# A nanobody against an archaeal PIN domain protein

The starting design is a nanobody that lays all three CDR loops and some framework against a PIN domain-containing protein from a Candidatus Woesearchaeota archaeon. The structures and effects below come from a prediction model, not from measurement, and real binding may differ.

Target: MNYFFDTYALIELIEGNEQYKKYFSETVITLRDNLAEMYYFLLKTYGEKKALFYCEKFSRIVVDFPLSAISKAMLFRYANKKKKLSYIDSFGYTYALEHDLAFVTGDRAFKGMKNVEIVR

Starting nanobody: QVQLVESGGGLVQAGGSLRLSCAASGYSVDDLDTGWYRQAPGKERELVAGIDALVGITYYADSVKGRFTISRDNAKNTVYLQMNSLKPEDTAVYYCAAFTLGESREAYWGQGTQVTVSS

Numbering is sequential along each chain, and residues belong to the binder unless marked as the target's. CDR1 brings acidic side chains to target Lys57 and Arg60. CDR2 rests on a hydrophobic helical patch including target Leu13, Ile14, Phe58 and Ile61, while CDR3 reaches target Glu26, Thr27 and Val63. Asp33, Leu47 and Tyr59 surround target Phe24.

Each mutant is built on the best design so far, the baseline, and compared with it.

## Around target Lys57 and Arg60

Problem: What happens with glutamate in place of Asp30, serine in place of Asp33 and valine in place of Gly102?

Solution: Predicted binding is much weaker, with no reliable pose. Asp30 normally pairs with target Lys57, Asp33 meets target Phe24, and Gly102 skims target Ile29 and Ile61. No single mutation can be blamed.

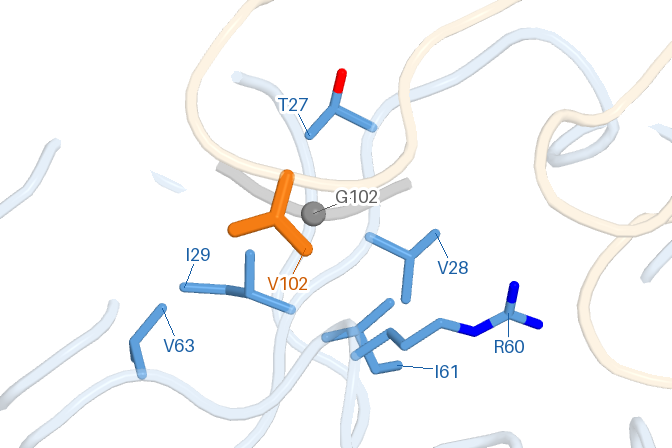
Valine in place of Gly102 near target Ile29, Arg60 and Ile61, with the old side chain gray, the new orange and target residues blue. Here and below, any dashes link polar atoms that lie close in one sampled model; the text counts only contacts that most of the models share.

Problem: How does phenylalanine in place of Leu54 fare?

Solution: It is expected to hurt badly, and the model cannot place the binder confidently. Leucine fits against target Lys57, Phe58 and Ile61, where a rigid ring may be too bulky.

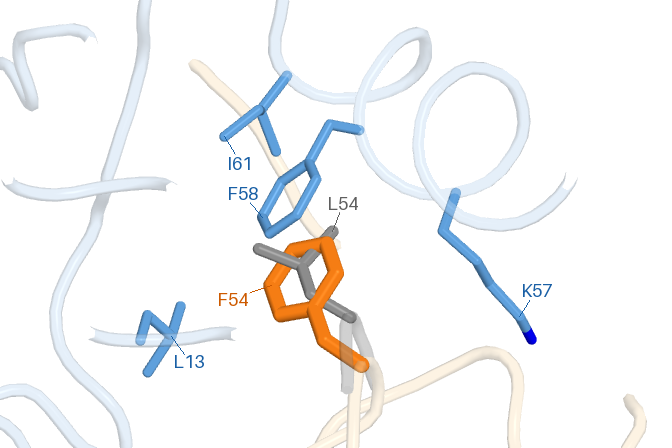
Phenylalanine in place of Leu54, beside target Lys57, Phe58 and Ile61.

Problem: What about glutamate in place of Asp30 alone?

Solution: This is predicted to be tolerated, and the baseline stays. The backbone hydrogen bond with target Lys57 survives while the salt bridge goes, suggesting that this ion pair matters little.

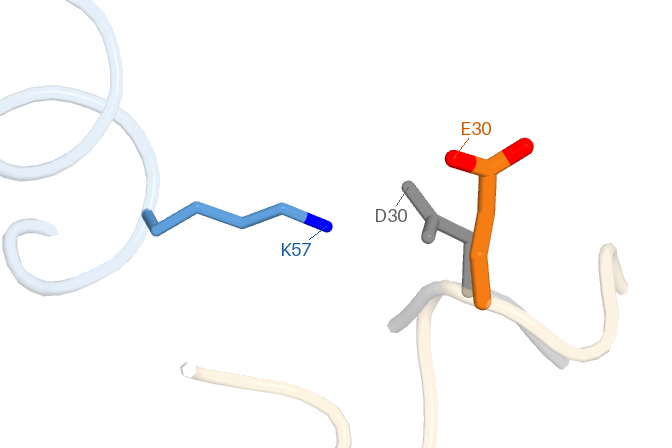
Glutamate in place of Asp30, beside target Lys57.

## Around target Phe24

Problem: What does arginine in place of Gly35 do?

Solution: It is predicted to be very damaging, leaving no dependable pose. Glycine lies just within reach of target Phe24, probably with no room for a long, charged side chain.

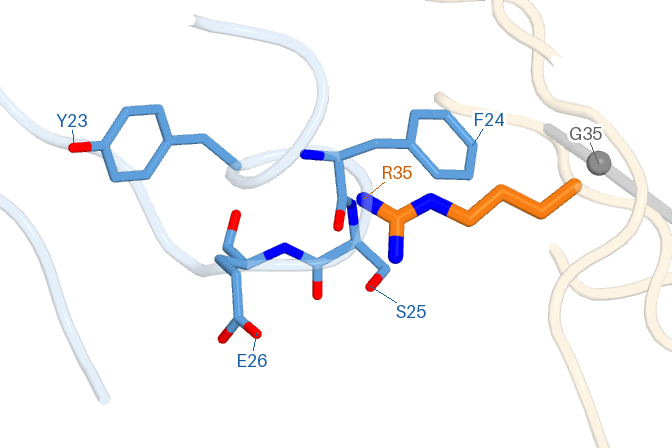
Arginine in place of Gly35, overlaid near target Phe24 and Ser25.

Problem: And asparagine in place of Asp33?

Solution: This is predicted to boost binding greatly and becomes the baseline. Asparagine keeps the packing on target Phe24 and adds a hydrogen bond to its backbone. The likely reason is that an amide can donate to a carbonyl, which a charged carboxylate cannot.

Elsewhere, Tyr37 reaches target Phe24, Lys65 pairs with target Glu18, and Asp31 gains a backbone hydrogen bond with target Arg60. Asp30 loses its bonds to target Lys57, and Leu101 leaves target Arg60.

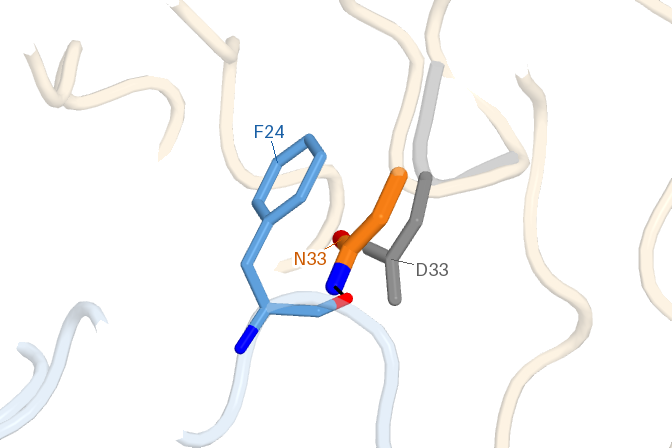
Asparagine in place of Asp33, beside target Phe24.

Problem: What follows from arginine in place of Asn33, asparagine in place of Tyr59 and asparagine in place of Gly102?

Solution: Predicted binding is far weaker, and the pose becomes uncertain. Two partners of target Phe24 change along with the CDR3 glycine, so their effects cannot be separated.

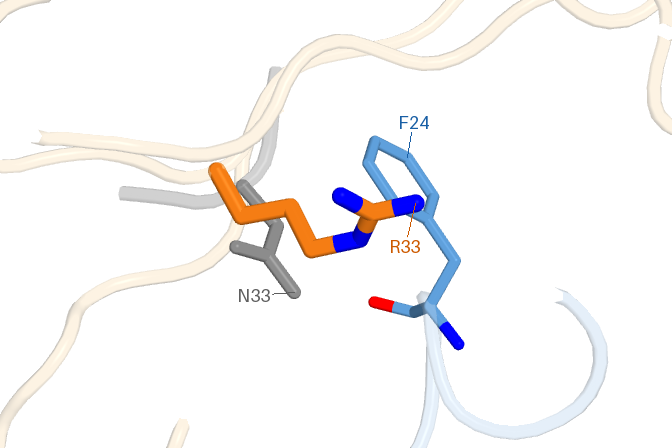
Arginine in place of Asn33, overlaid near target Phe24.

Problem: How does aspartate in place of Tyr59 compare?

Solution: It is predicted to impair binding severely, with no trustworthy pose. Tyrosine lies against target Lys21 and Phe24, and a short acid probably cannot replace that broad surface, even near a lysine.

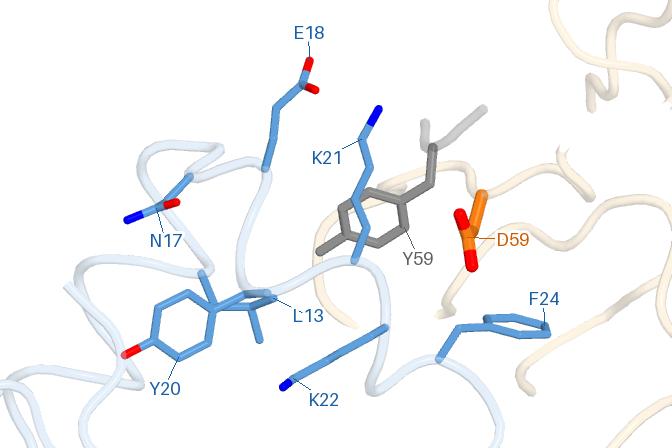
Aspartate in place of Tyr59, near target Glu18, Lys21 and Phe24.

Problem: What comes of histidine in place of Phe99?

Solution: This is expected to hurt. Histidine still meets target Phe24 and Ser25, but Tyr37 loses touch with target Phe24. The smaller, more polar ring may suit this aromatic cluster less well.

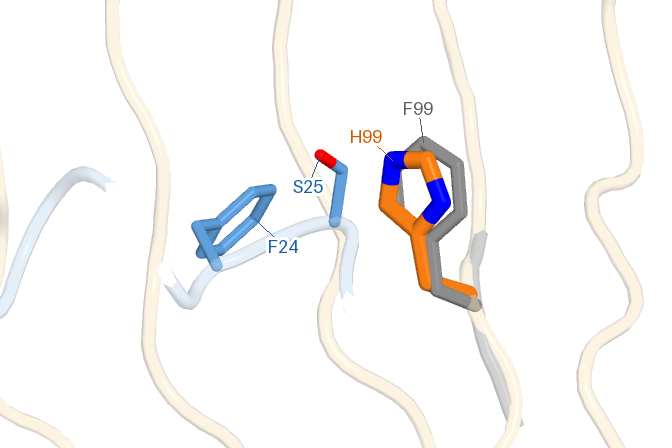
Histidine in place of Phe99, beside target Phe24 and Ser25.

## CDR2 and the neighbouring loops

Problem: What is the effect of threonine in place of Val55?

Solution: It is predicted to be advantageous and is carried forward. Threonine has valine's branched shape and meets the same target residues, Leu13, Ile14, Tyr54 and Phe58, while Tyr59 slips off target Phe24. These contacts do not explain the gain.

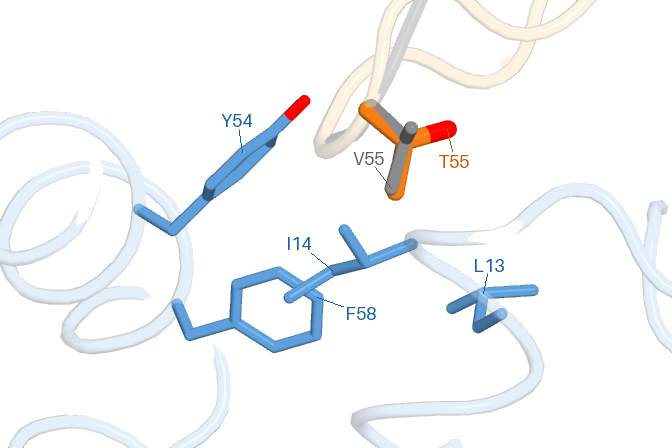
Threonine in place of Val55, among target Leu13, Ile14, Tyr54 and Phe58.

Problem: How about serine in place of Asn33?

Solution: Predicted binding is weaker. Serine touches target Phe24 but makes no hydrogen bond to its backbone, perhaps being too short. Renewed packing of Tyr59 on target Phe24 and Leu101 on target Arg60 does not compensate.

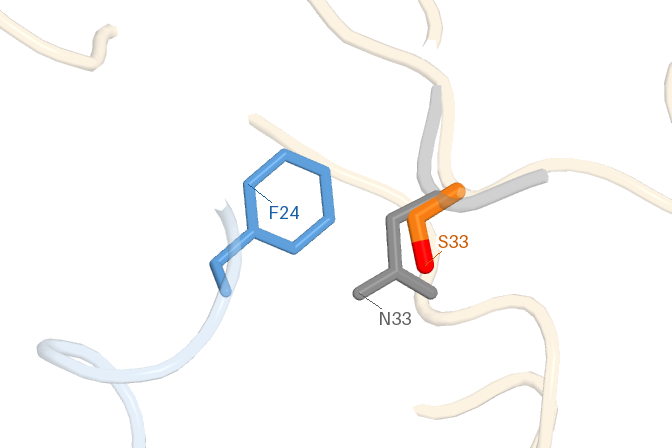
Serine in place of Asn33, beside target Phe24.

Problem: What happens with valine in place of Thr34, valine in place of Ile57 and histidine in place of Arg105?

Solution: The set is predicted to improve binding, and all three join the baseline. Where arginine only rested on target Thr27, histidine packs against target Glu26 and Thr27 and hydrogen bonds to target Thr27 and the backbone of target Ser25. Position 34 still grazes target Phe24, and position 57 stays on target Gly16.

Asp31 loses its backbone hydrogen bond with target Arg60, Tyr37 leaves target Phe24, and Thr55 leaves target Tyr54. The new hydrogen bonds may contribute, but no mutant isolates them.

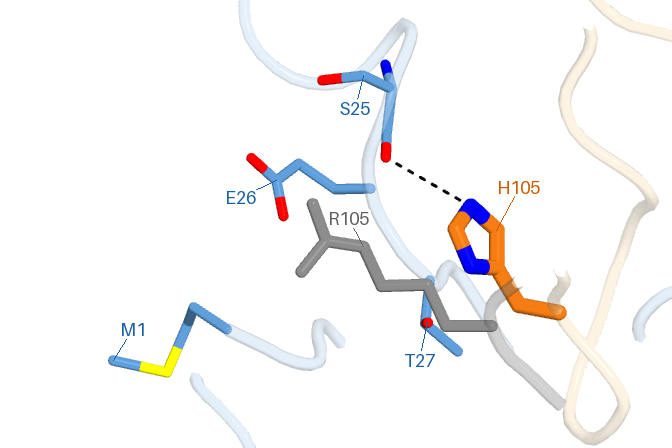
Histidine in place of Arg105, beside target Ser25, Glu26 and Thr27.

Problem: What does glycine in place of Phe99 do?

Solution: It is predicted to diminish binding sharply, and no convincing pose remains. Removing the ring from target Phe24 and Ser25 probably leaves a gap and may loosen CDR3.

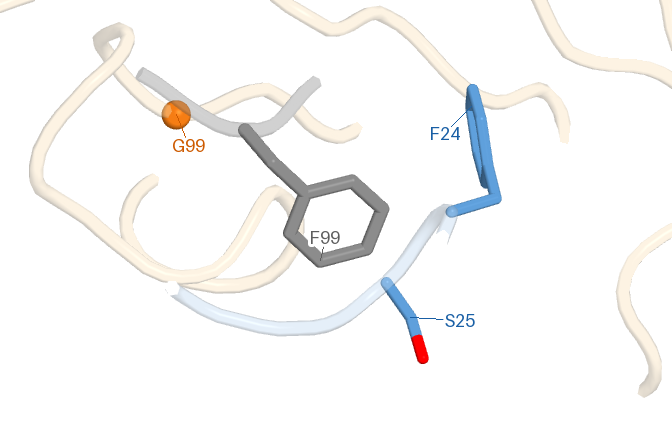
Glycine in place of Phe99, near target Phe24 and Ser25.

Problem: And histidine in place of Thr58?

Solution: Predicted binding is essentially unchanged, so threonine stays. It only brushes target Glu18, and histidine finds no lasting partner, although Tyr59 returns to target Phe24. The position seems peripheral.

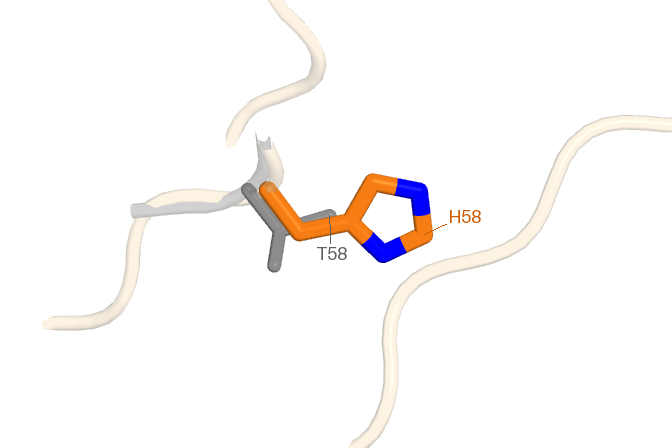
Histidine in place of Thr58, with no target residue close enough to draw.

## The helical face and its borders

Problem: What results from phenylalanine in place of Asp30, aspartate in place of Leu54 and methionine in place of Phe99?

Solution: These are expected to hurt greatly, and the model settles on no firm pose. Asp30 hardly reaches the target by now. A charge beside target Phe58 and Ile61, or the missing ring at target Phe24, could be responsible.

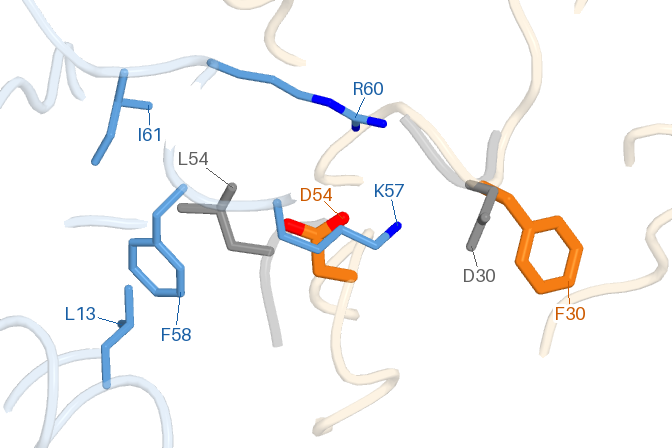
Aspartate in place of Leu54 and phenylalanine in place of Asp30, overlaid near target Lys57, Phe58, Arg60 and Ile61.

Problem: What about glutamate in place of Asp52, proline in place of Thr55 and arginine in place of Gly102?

Solution: The combination is predicted to be highly damaging, with no reliable placement. Proline could distort CDR2 against target Leu13, Ile14 and Phe58, while the other mutations enlarge residues already skirting the target. The cause is unresolved.

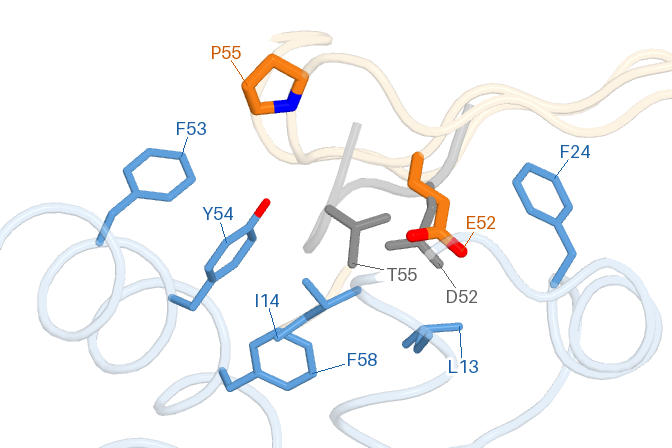
Proline in place of Thr55 and glutamate in place of Asp52, overlaid near target Leu13, Ile14, Phe24 and Phe58.

Problem: How does a mutant fare with glutamate in place of Tyr59, tyrosine in place of Phe99 and leucine in place of Glu103?

Solution: Predicted binding is much weaker. Position 59 keeps target Lys21 but leaves target Glu18, possibly repelled, and Tyr60 loses its backbone hydrogen bond with target Lys21. Tyr99 retains phenylalanine's contacts, Leu103 adds target Ile29 to target Val63, and Asp31 packs on target Arg60. Extra contacts alone evidently do not ensure a gain.

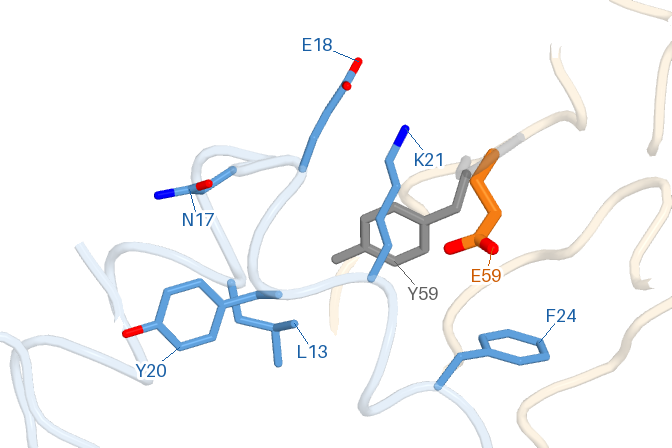
Glutamate in place of Tyr59, near target Glu18 and Lys21.

Problem: What follows from isoleucine in place of Asp31, aspartate in place of Asn33 and glutamate in place of Phe99?

Solution: They are predicted to impair binding heavily, leaving the pose in doubt. The acid that pairs with target Arg60 is gone, and two acids now flank target Phe24. Each change could plausibly contribute.

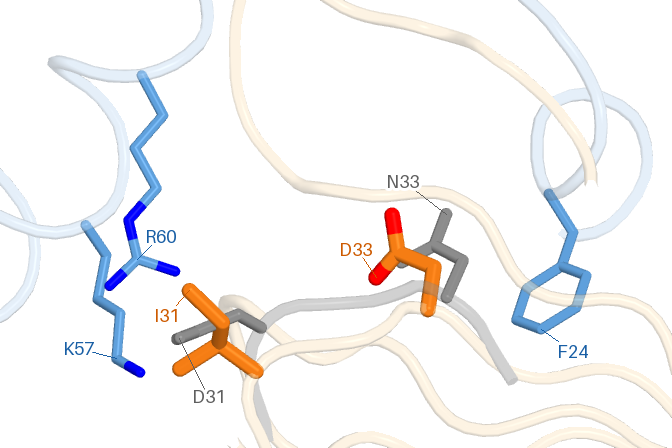
Isoleucine in place of Asp31 and aspartate in place of Asn33, overlaid near target Phe24, Lys57 and Arg60.

Problem: What does valine in place of Asp52 do?

Solution: It is expected to hurt substantially. The binder adopts a different pose, with valine on target Gly16. Aspartate makes only glancing contact with target Leu13 and Phe24, so its role may be to shape CDR2.

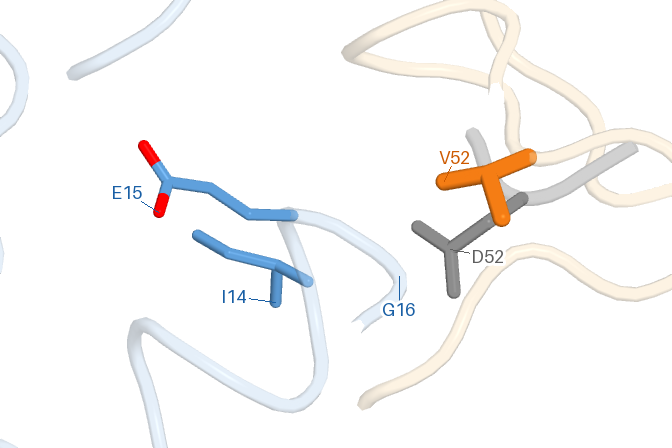
Valine in place of Asp52, overlaid near target Ile14, Glu15 and Gly16.

Problem: What happens with methionine in place of Gly50, tryptophan in place of Thr55 and leucine in place of Phe99?

Solution: Predicted binding is far weaker, without a credible pose. Methionine adds bulk near target Phe24, tryptophan may overfill the patch at target Leu13 and Phe58, and leucine replaces an aromatic ring. Their individual effects are unknown.

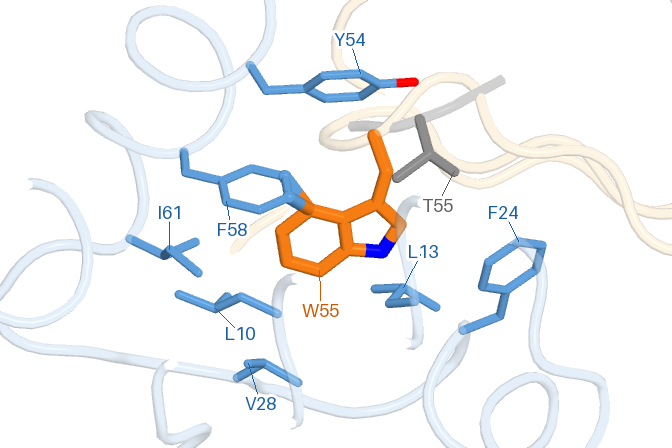
Tryptophan in place of Thr55, near target Leu13, Tyr54 and Phe58.

## The whole interface

The best design carries Asn33, Val34, Thr55, Val57 and His105. Its predicted binding is much stronger than the starting design's, and its interface is modelled with confidence.

Final nanobody: QVQLVESGGGLVQAGGSLRLSCAASGYSVDDLNVGWYRQAPGKERELVAGIDALTGVTYYADSVKGRFTISRDNAKNTVYLQMNSLKPEDTAVYYCAAFTLGESHEAYWGQGTQVTVSS

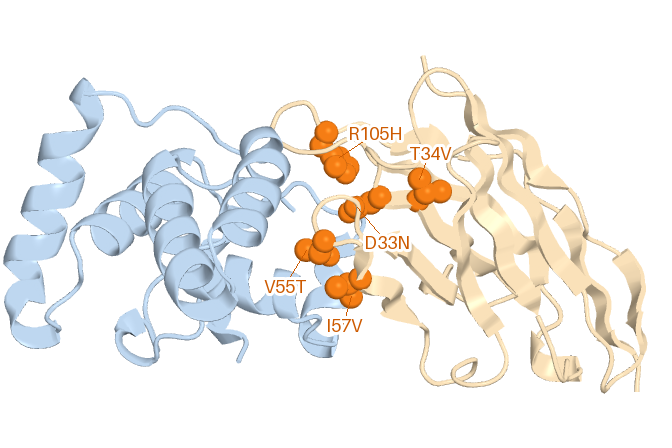
The final complex, with the target pale blue, the binder pale orange and side chains that differ from the start as orange spheres.

The predictions favor surrounding target Phe24 with a neutral hydrogen-bond donor at Asn33 and hydrophobic side chains at Phe99 and Leu47. On the helical patch they favor the moderate size of Leu54 and the small, branched Thr55. Around these, Tyr59 rests on target Glu18 and Lys21, and His105 hydrogen bonds to the loop at target Ser25 and Thr27. Salt bridges join Asp31 to target Arg60, Asp62 to target Lys21 and Lys65 to target Glu18.

Positions 30 and 58 appear more forgiving. The predictions argue against an acid at 33 or 59, a large side chain at 35, an aromatic ring at 54, a smaller or more polar residue at 99, and a hydrophobic replacement for Asp52.